# Side-chain replacements in a minibinder against a DUF2238 protein

A surface made mostly of hydrophobic helices poses an awkward chemical problem: it offers plenty of nonpolar area to cover, but few polar groups to fix a partner's position. The site here, on a DUF2238 domain-containing protein from an Acidimicrobiales bacterium, was such a surface, with some basic residues at its edges. All structures and binding changes described here were computed, and none was measured.

Target sequence: MLWATRAALVTAIGISLLFPDWEQFQGKGMAYRAPFYLLPLVVVPVVWRRRGRPEPYPDLIDALVIAPFLADTLGNVFGFYDTYAHTDDVLHFLNWVLLMGGVTLGLCRTYLRPLAAWAMGTGIGASAIIGWETAEWFVQKLGTTGLHLTYSDTIGDLVLSTTGGAIGAALAVWYSMLRYQLPAGPAGPAGPAGTTEPDERAGSAPMVNPRNPTRGMNPTN

The starting binder had 93 residues and met the target with two helices: KKKKDDDEDDEELEKEVDKLLADYVKTMFGLEVAAFKSMAKEYKKAKKKIKSKKDLKKAIAIIKLILLIYFIAMIFATDDFLIAVIKAYRRYR

Predicted starting complex, target first:
Amino acid sequence: MLWATRAALVTAIGISLLFPDWEQFQGKGMAYRAPFYLLPLVVVPVVWRRRGRPEPYPDLIDALVIAPFLADTLGNVFGFYDTYAHTDDVLHFLNWVLLMGGVTLGLCRTYLRPLAAWAMGTGIGASAIIGWETAEWFVQKLGTTGLHLTYSDTIGDLVLSTTGGAIGAALAVWYSMLRYQLPAGPAGPAGPAGTTEPDERAGSAPMVNPRNPTRGMNPTN
Amino acid sequence: KKKKDDDEDDEELEKEVDKLLADYVKTMFGLEVAAFKSMAKEYKKAKKKIKSKKDLKKAIAIIKLILLIYFIAMIFATDDFLIAVIKAYRRYR
Repeated sequence: MLWATRAALVTAIGISLLFPDWEQFQGKGMAYRAPFYLLPLVVVPVVWRRRGRPEPYPDLIDALVIAPFLADTLGNVFGFYDTYAHTDDVLHFLNWVLLMGGVTLGLCRTYLRPLAAWAMGTGIGASAIIGWETAEWFVQKLGTTGLHLTYSDTIGDLVLSTTGGAIGAALAVWYSMLRYQLPAGPAGPAGPAGTTEPDERAGSAPMVNPRNPTRGMNPTN
Repeated sequence: KKKKDDDEDDEELEKEVDKLLADYVKTMFGLEVAAFKSMAKEYKKAKKKIKSKKDLKKAIAIIKLILLIYFIAMIFATDDFLIAVIKAYRRYR
């Protein structure tokens, strides 16, 4: 899955660079910004290395982080932005769901409690969304005489995008709770979702500790 | 005795995490300010210099690049914070 997503992104970027004069590419300057979409490809590998290369490699997180850039690039390659009136709104929403899902899955691989991971992921998303809309505002001011970006347009985009980001973060937390509460799943930080406080974990045995089948080796804090 | 040691360790861990959080918040605000200043600077430069559609498309690409660099910087600043918290927890376990 991950390598297919990477191959698709690189191919779509290559098409944008090789055929910059296609009608669907000219209106948005896609050929000038498409090479920058290679940068997301290295983000998760670098973070993975910085955390000590934990096994297994986080294929899902990596795919979710690059998927929005793939979706945007494919929308341009196939002309969906020009053909379907709602492509921008749909991809804008879905891309924030995917991106913040990936980021929040990364947060759930730490000592953060589920509510804290959700709140932090949603907050990072909100900051990024404000940055995105600010960049669009500068772009609009350059690309049009007498800006037509309305207050209602901006508020709608902020609400839709932050809702998408919060949903993506919530899905990531929910997925992490299911995966780490099941005995068959990979070992991760214990302490998600709806369990007793961390101090009470030493007296509880509702979950199997994959590091210590004897239980006498379980750290308390 | 063990309860006293655990309470002292918990206090020192909380103090260290609070400092790490404060540094993280300062870094995140600094990144946001730097990104918005860079976008504004590029906008002002481009507004004076644009002569063609090619110049316009290049200026738009640079503003989008600043945005992308900002996203990546936020991710790595967050990762720095999380790594530091993990190291703090390991020190007191």

## Isoleucine 60 to valine, phenylalanine 81 to tyrosine

The predicted effect of these replacements on binding was neutral, so the starting sequence remained the best design so far. Both sat in the binder's second helix. Val60 still touched target Val139, and Tyr81 still lay against target Met120, which suggested room for small changes that preserved the packing.

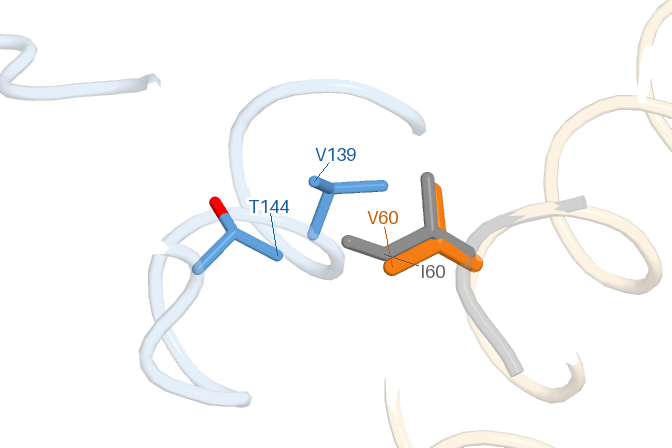
Isoleucine 60 to valine near target Val139 and Thr144, with the old side chain gray, the new one orange and target residues blue. Each close-up shows one of several predicted models, with close polar atoms joined by dashes; the text goes by what most predictions agree on, which may be fewer bonds.

## Tyrosine 89 to leucine

Modelled engagement fell with this replacement, and it was dropped. Near the end of the binder's second helix, Tyr89 had rested against Tyr111 in a target loop. Leucine made no lasting contact, perhaps because its shorter, branched side chain could not reach the ring.

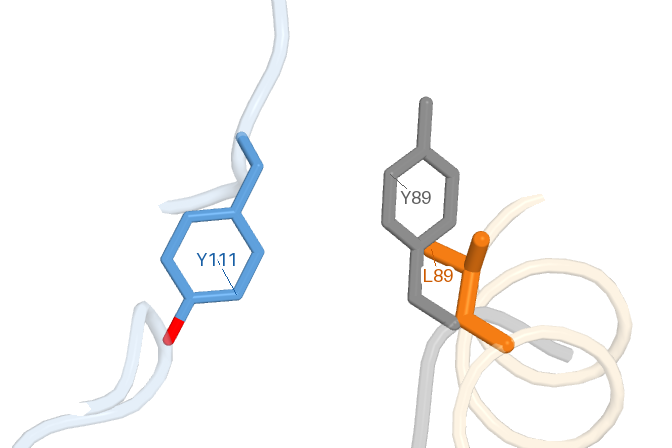
Tyrosine 89 to leucine beside target Tyr111.

## Leucine 67 to methionine

Between this design and the best design so far, neither was the better predicted binder, so leucine stayed. Midway along the second helix, it had contacted target Gly131, Trp132 and Ala135. The flexible methionine kept Gly131 and Trp132 and traded Ala135 for Ala128, apparently an even exchange of nonpolar surface.

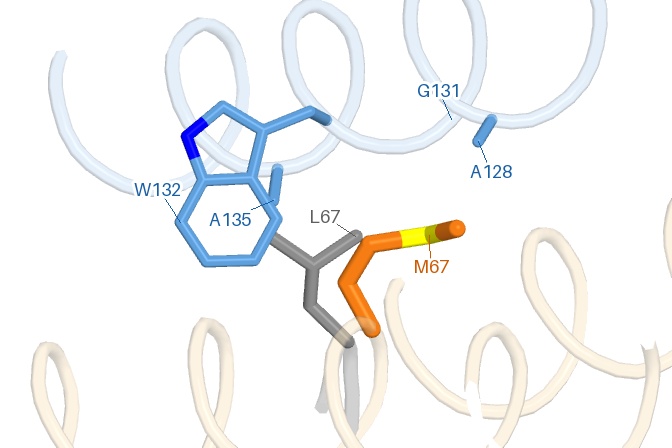
Leucine 67 to methionine among target Ala128, Gly131, Trp132 and Ala135.

## Phenylalanine 36 to asparagine, lysine 58 to leucine

Grafting on this pair greatly loosened the predicted grip, and it was rejected. No reliable bound arrangement emerged. The binder's Phe36, in the first helix, had covered target Gly131 and Thr134, while Lys58, in the second, only grazed target Tyr32. A glycine leaves a hollow that a ring can fill and a small amide would fill poorly. That made Asn36 the likelier cause, although it was never tested alone.

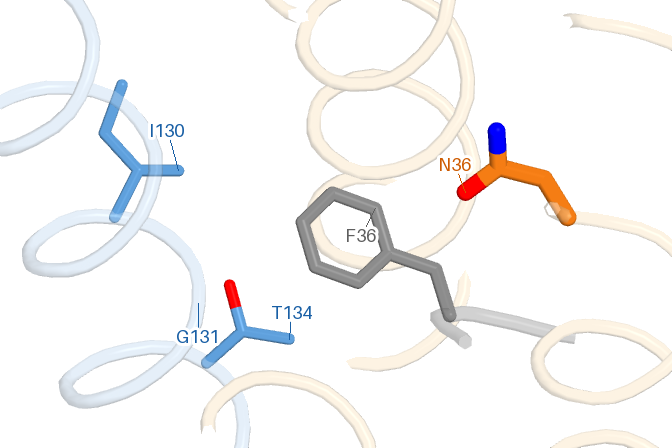
Phenylalanine 36 to asparagine, laid onto the earlier pose near target Ile130, Gly131 and Thr134.

## Lysine 58 to arginine, aspartate 79 to alanine

The computed effect was a large reduction in binding, with no dependable pose, and neither replacement was kept. In the binder's second helix, Asp79 had touched target Val47 and formed salt bridges with Arg50 and Arg51. Alanine could not pair with those charges. This seemed more serious than exchanging one basic residue for another at the peripheral position 58, but the two effects were not separated.

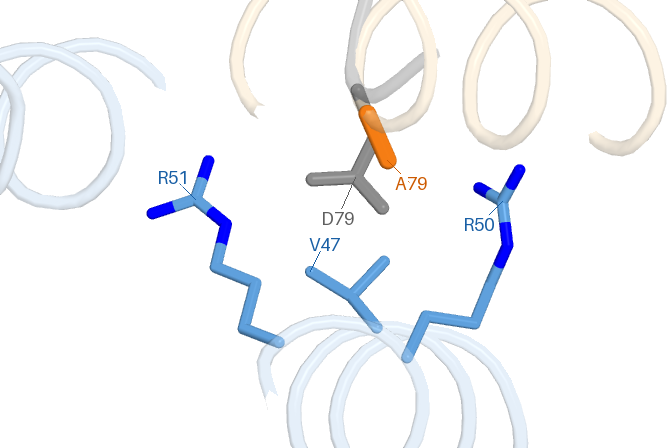
Aspartate 79 to alanine, laid onto the earlier pose near target Val47, Arg50 and Arg51.

## Methionine 39 to serine

Predicted engagement dropped sharply, and methionine was retained. From the binder's first helix, Met39 had reached target Ala135 and Phe138. With serine, the complex could not be placed with confidence. A short polar side chain probably left that hydrophobic patch unfilled.

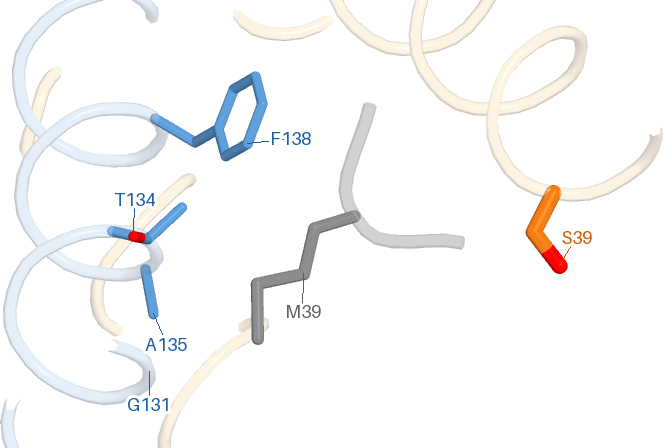
Methionine 39 to serine, laid onto the earlier pose near target Gly131, Thr134, Ala135 and Phe138.

## Tyrosine 43 to arginine

The best design so far was a better predicted binder than this one, so it stood. Arginine, in the first helix, kept the tyrosine's contacts with target Phe138, Lys141 and Leu142, and added a hydrogen bond to the Lys141 backbone. Elsewhere, however, binder Leu67, Phe71 and Leu82 lost contact with target Ala135, Trp132 and Leu112, respectively. The new bond apparently did not make up for lost packing and a positive charge beside a lysine.

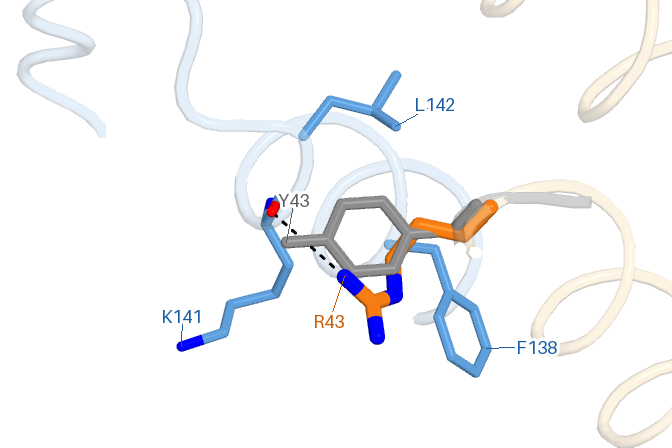
Tyrosine 43 to arginine beside target Phe138, Lys141 and Leu142.

## Isoleucine 75 to phenylalanine, aspartate 79 to tryptophan

Adding these rings to the second helix severely weakened the modelled hold, leaving no credible pose, and both were discarded. Binder Ile75 had fitted against target Val43, one turn from Asp79 and its arginine partners. Crowding, loss of the salt bridges, or both could have been responsible.

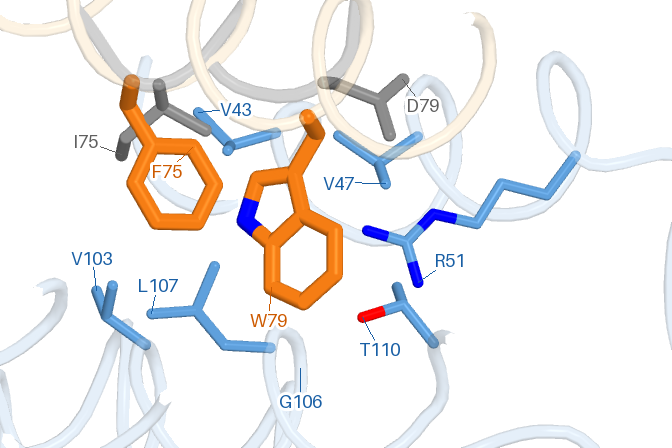
Isoleucine 75 to phenylalanine and aspartate 79 to tryptophan, laid onto the earlier pose near target Val43, Val47, Arg51 and Leu107.

## Tyrosine 89 to lysine

The expected effect on binding was neutral, and tyrosine stayed. Lysine only brushed target Tyr111, but binder Leu82 picked up that ring, while binder Leu68 and Thr78 gained target Pro40 and Ile124. Those contacts may have compensated, as seemingly did not happen with leucine. An aromatic side chain was therefore not essential at 89.

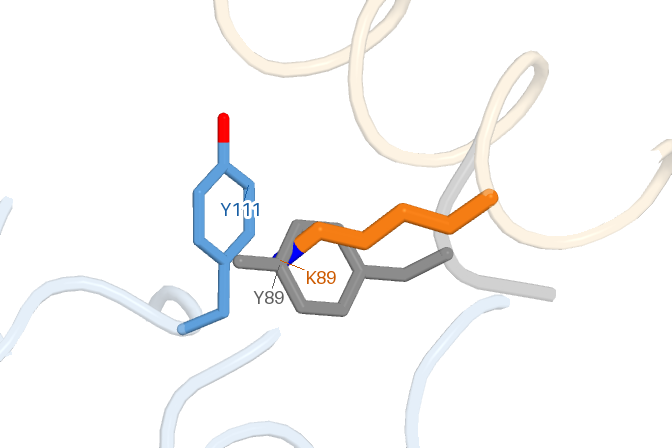
Tyrosine 89 to lysine beside target Tyr111.

## Leucine 67 to proline, aspartate 79 to leucine

Computed engagement was far lower, with no trustworthy pose, and the pair was set aside. Proline lacks a backbone NH and could have distorted the binder's second helix where Leu67 met target Gly131 and Trp132. Leucine at 79 removed the charge facing target Arg50 and Arg51. Either might have been enough.

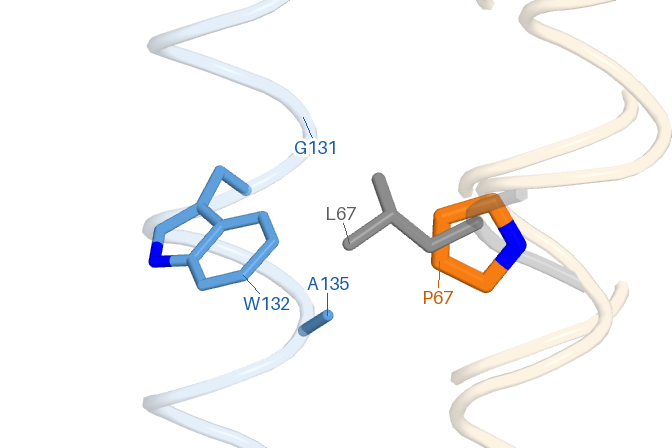
Leucine 67 to proline, laid onto the earlier pose near target Gly131, Trp132 and Ala135.

## Alanine 40 to serine

Of the two, the best design so far was by far the better predicted binder, and it was kept. Ala40, in the binder's first helix, had sat against target Phe138, and the serine design had no convincing pose. Burying an unpaired hydroxyl against the ring may have been costly, though that contact hardly explained so large an effect.

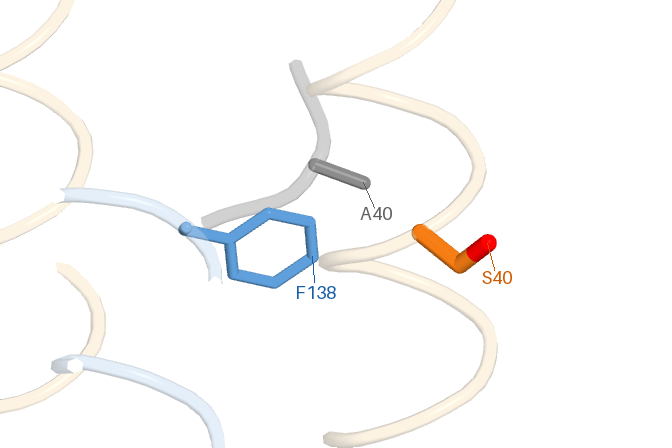
Alanine 40 to serine, laid onto the earlier pose beside target Phe138.

## Lysine 57 to tyrosine, aspartate 79 to glycine

Introducing these replacements loosened the predicted grip, so neither went forward. In the second helix, Lys57 had touched target Gly29 and Tyr32, and Asp79 had held the arginines. Neither new residue made a stable contact, and binder Ala61 and Leu65 also lost target Tyr32 and Phe36. A pose survived, but the helix seemed less well anchored at both sites.

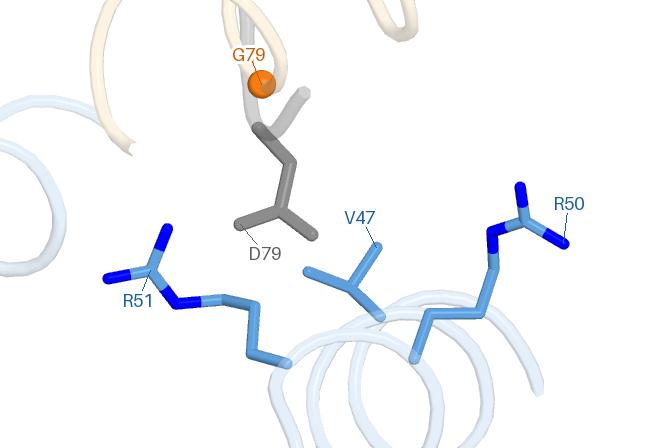
Aspartate 79 to glycine near target Val47, Arg50 and Arg51.

## Alanine 59 to leucine, phenylalanine 76 to isoleucine

The modelled effect on binding was neutral, and the best design so far was unchanged. Early in the second helix, Leu59 settled against target Leu142, which alanine had scarcely reached. Further along, Ile76 gave up the phenylalanine's packing on target Val46 and Val47 and only skimmed Arg50. A gain and a loss may have cancelled.

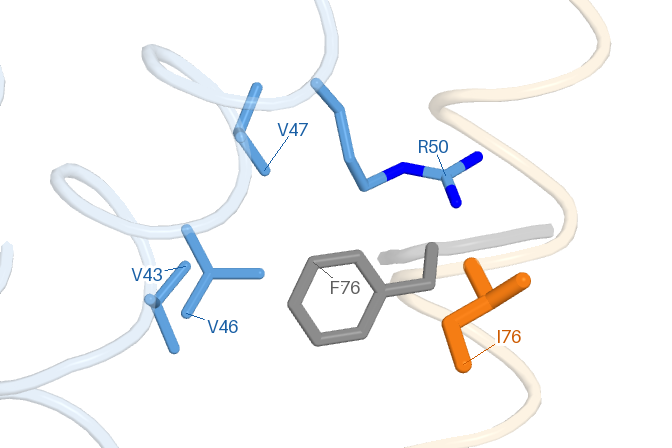
Phenylalanine 76 to isoleucine near target Val43, Val46, Val47 and Arg50.

## Leucine 21 to isoleucine

Predicted engagement improved, and this became the best design so far. Neither side chain, in the binder's first helix, made a persistent target contact, so the contacts did not explain the gain. A shift in the binder's internal packing was one possibility.

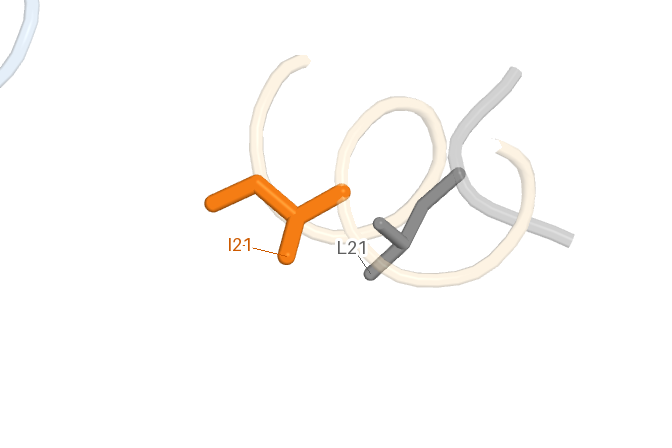
Leucine 21 to isoleucine, with no target residue close enough to be drawn.

## Lysine 64 to methionine, isoleucine 86 to aspartate

Compared with the Ile21 design, this was the better predicted binder, and both second-helix replacements were kept. Lys64 had touched target Phe36, whereas Met64 nestled among target Tyr32, Phe36 and Trp132, an aromatic cluster well suited to a flexible, uncharged chain.

Asp86 gave up the isoleucine's packing on target Thr110 and Tyr111 and barely reached Thr110. Meanwhile the first helix engaged that loop: binder Leu13 and Val17 met Tyr111, and binder Asp18 formed a salt bridge with target Arg113. Neither replacement could be credited alone.

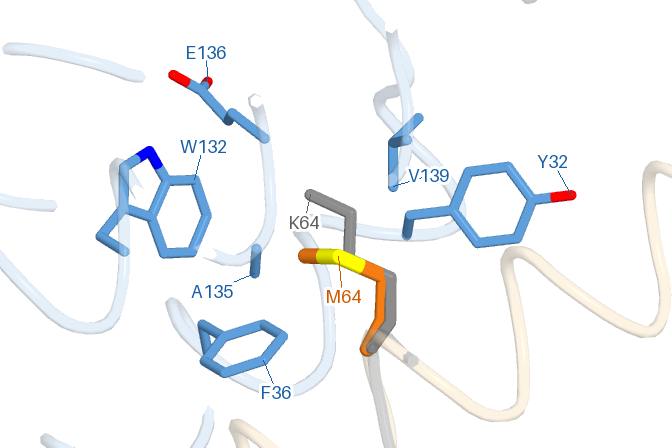
Lysine 64 to methionine among target Tyr32, Phe36, Trp132, Ala135, Glu136 and Val139.

## The resulting binder

The best design overall carried Ile21, Met64 and Asp86. It was predicted to bind far better than the start, with a confidently modelled interface.

Final sequence: KKKKDDDEDDEELEKEVDKLIADYVKTMFGLEVAAFKSMAKEYKKAKKKIKSKKDLKKAIAIIMLILLIYFIAMIFATDDFLIAVDKAYRRYR

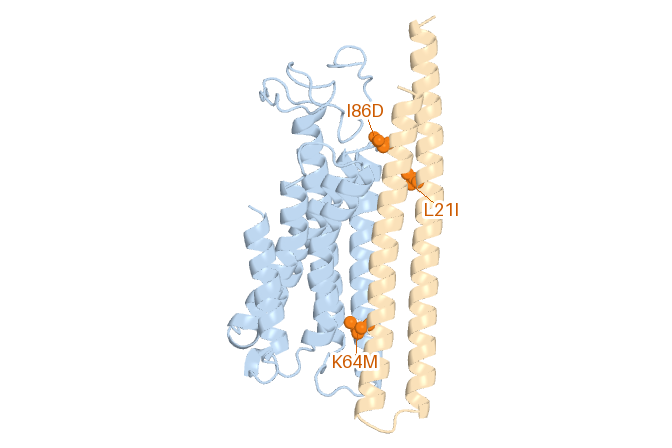
The final complex, with the target pale blue, the binder pale orange and side chains that differ from the start as orange spheres.

## What this target wants

The predictions favored nonpolar coverage of the target helix running from Gly131 to Leu142. The binder supplied it with rings at 36 and 43, methionine at 39, alanine at 40, and leucine or methionine at 67. Serine at 39 or 40 and arginine at 43 were each unfavorable alone. Along the second helix, Met64, Leu68, Phe71 and Ile75 extended the packing across the target's aromatic cluster toward its Val43.

At the edges, the models favored acids facing arginines: binder Asp79 and Asp80 at target Arg50, Asp79 also at Arg51, and binder Glu14 and Asp18 at target Arg113. Every design lacking Asp79 fared worse, though each carried a second replacement. Binder positions 60 and 81 accepted conservative changes, and 89 accepted lysine but not leucine. Overall, the predictions argued against putting polar groups in the hydrophobic patch or removing the acid at 79 and, less directly, against a mid-helix proline.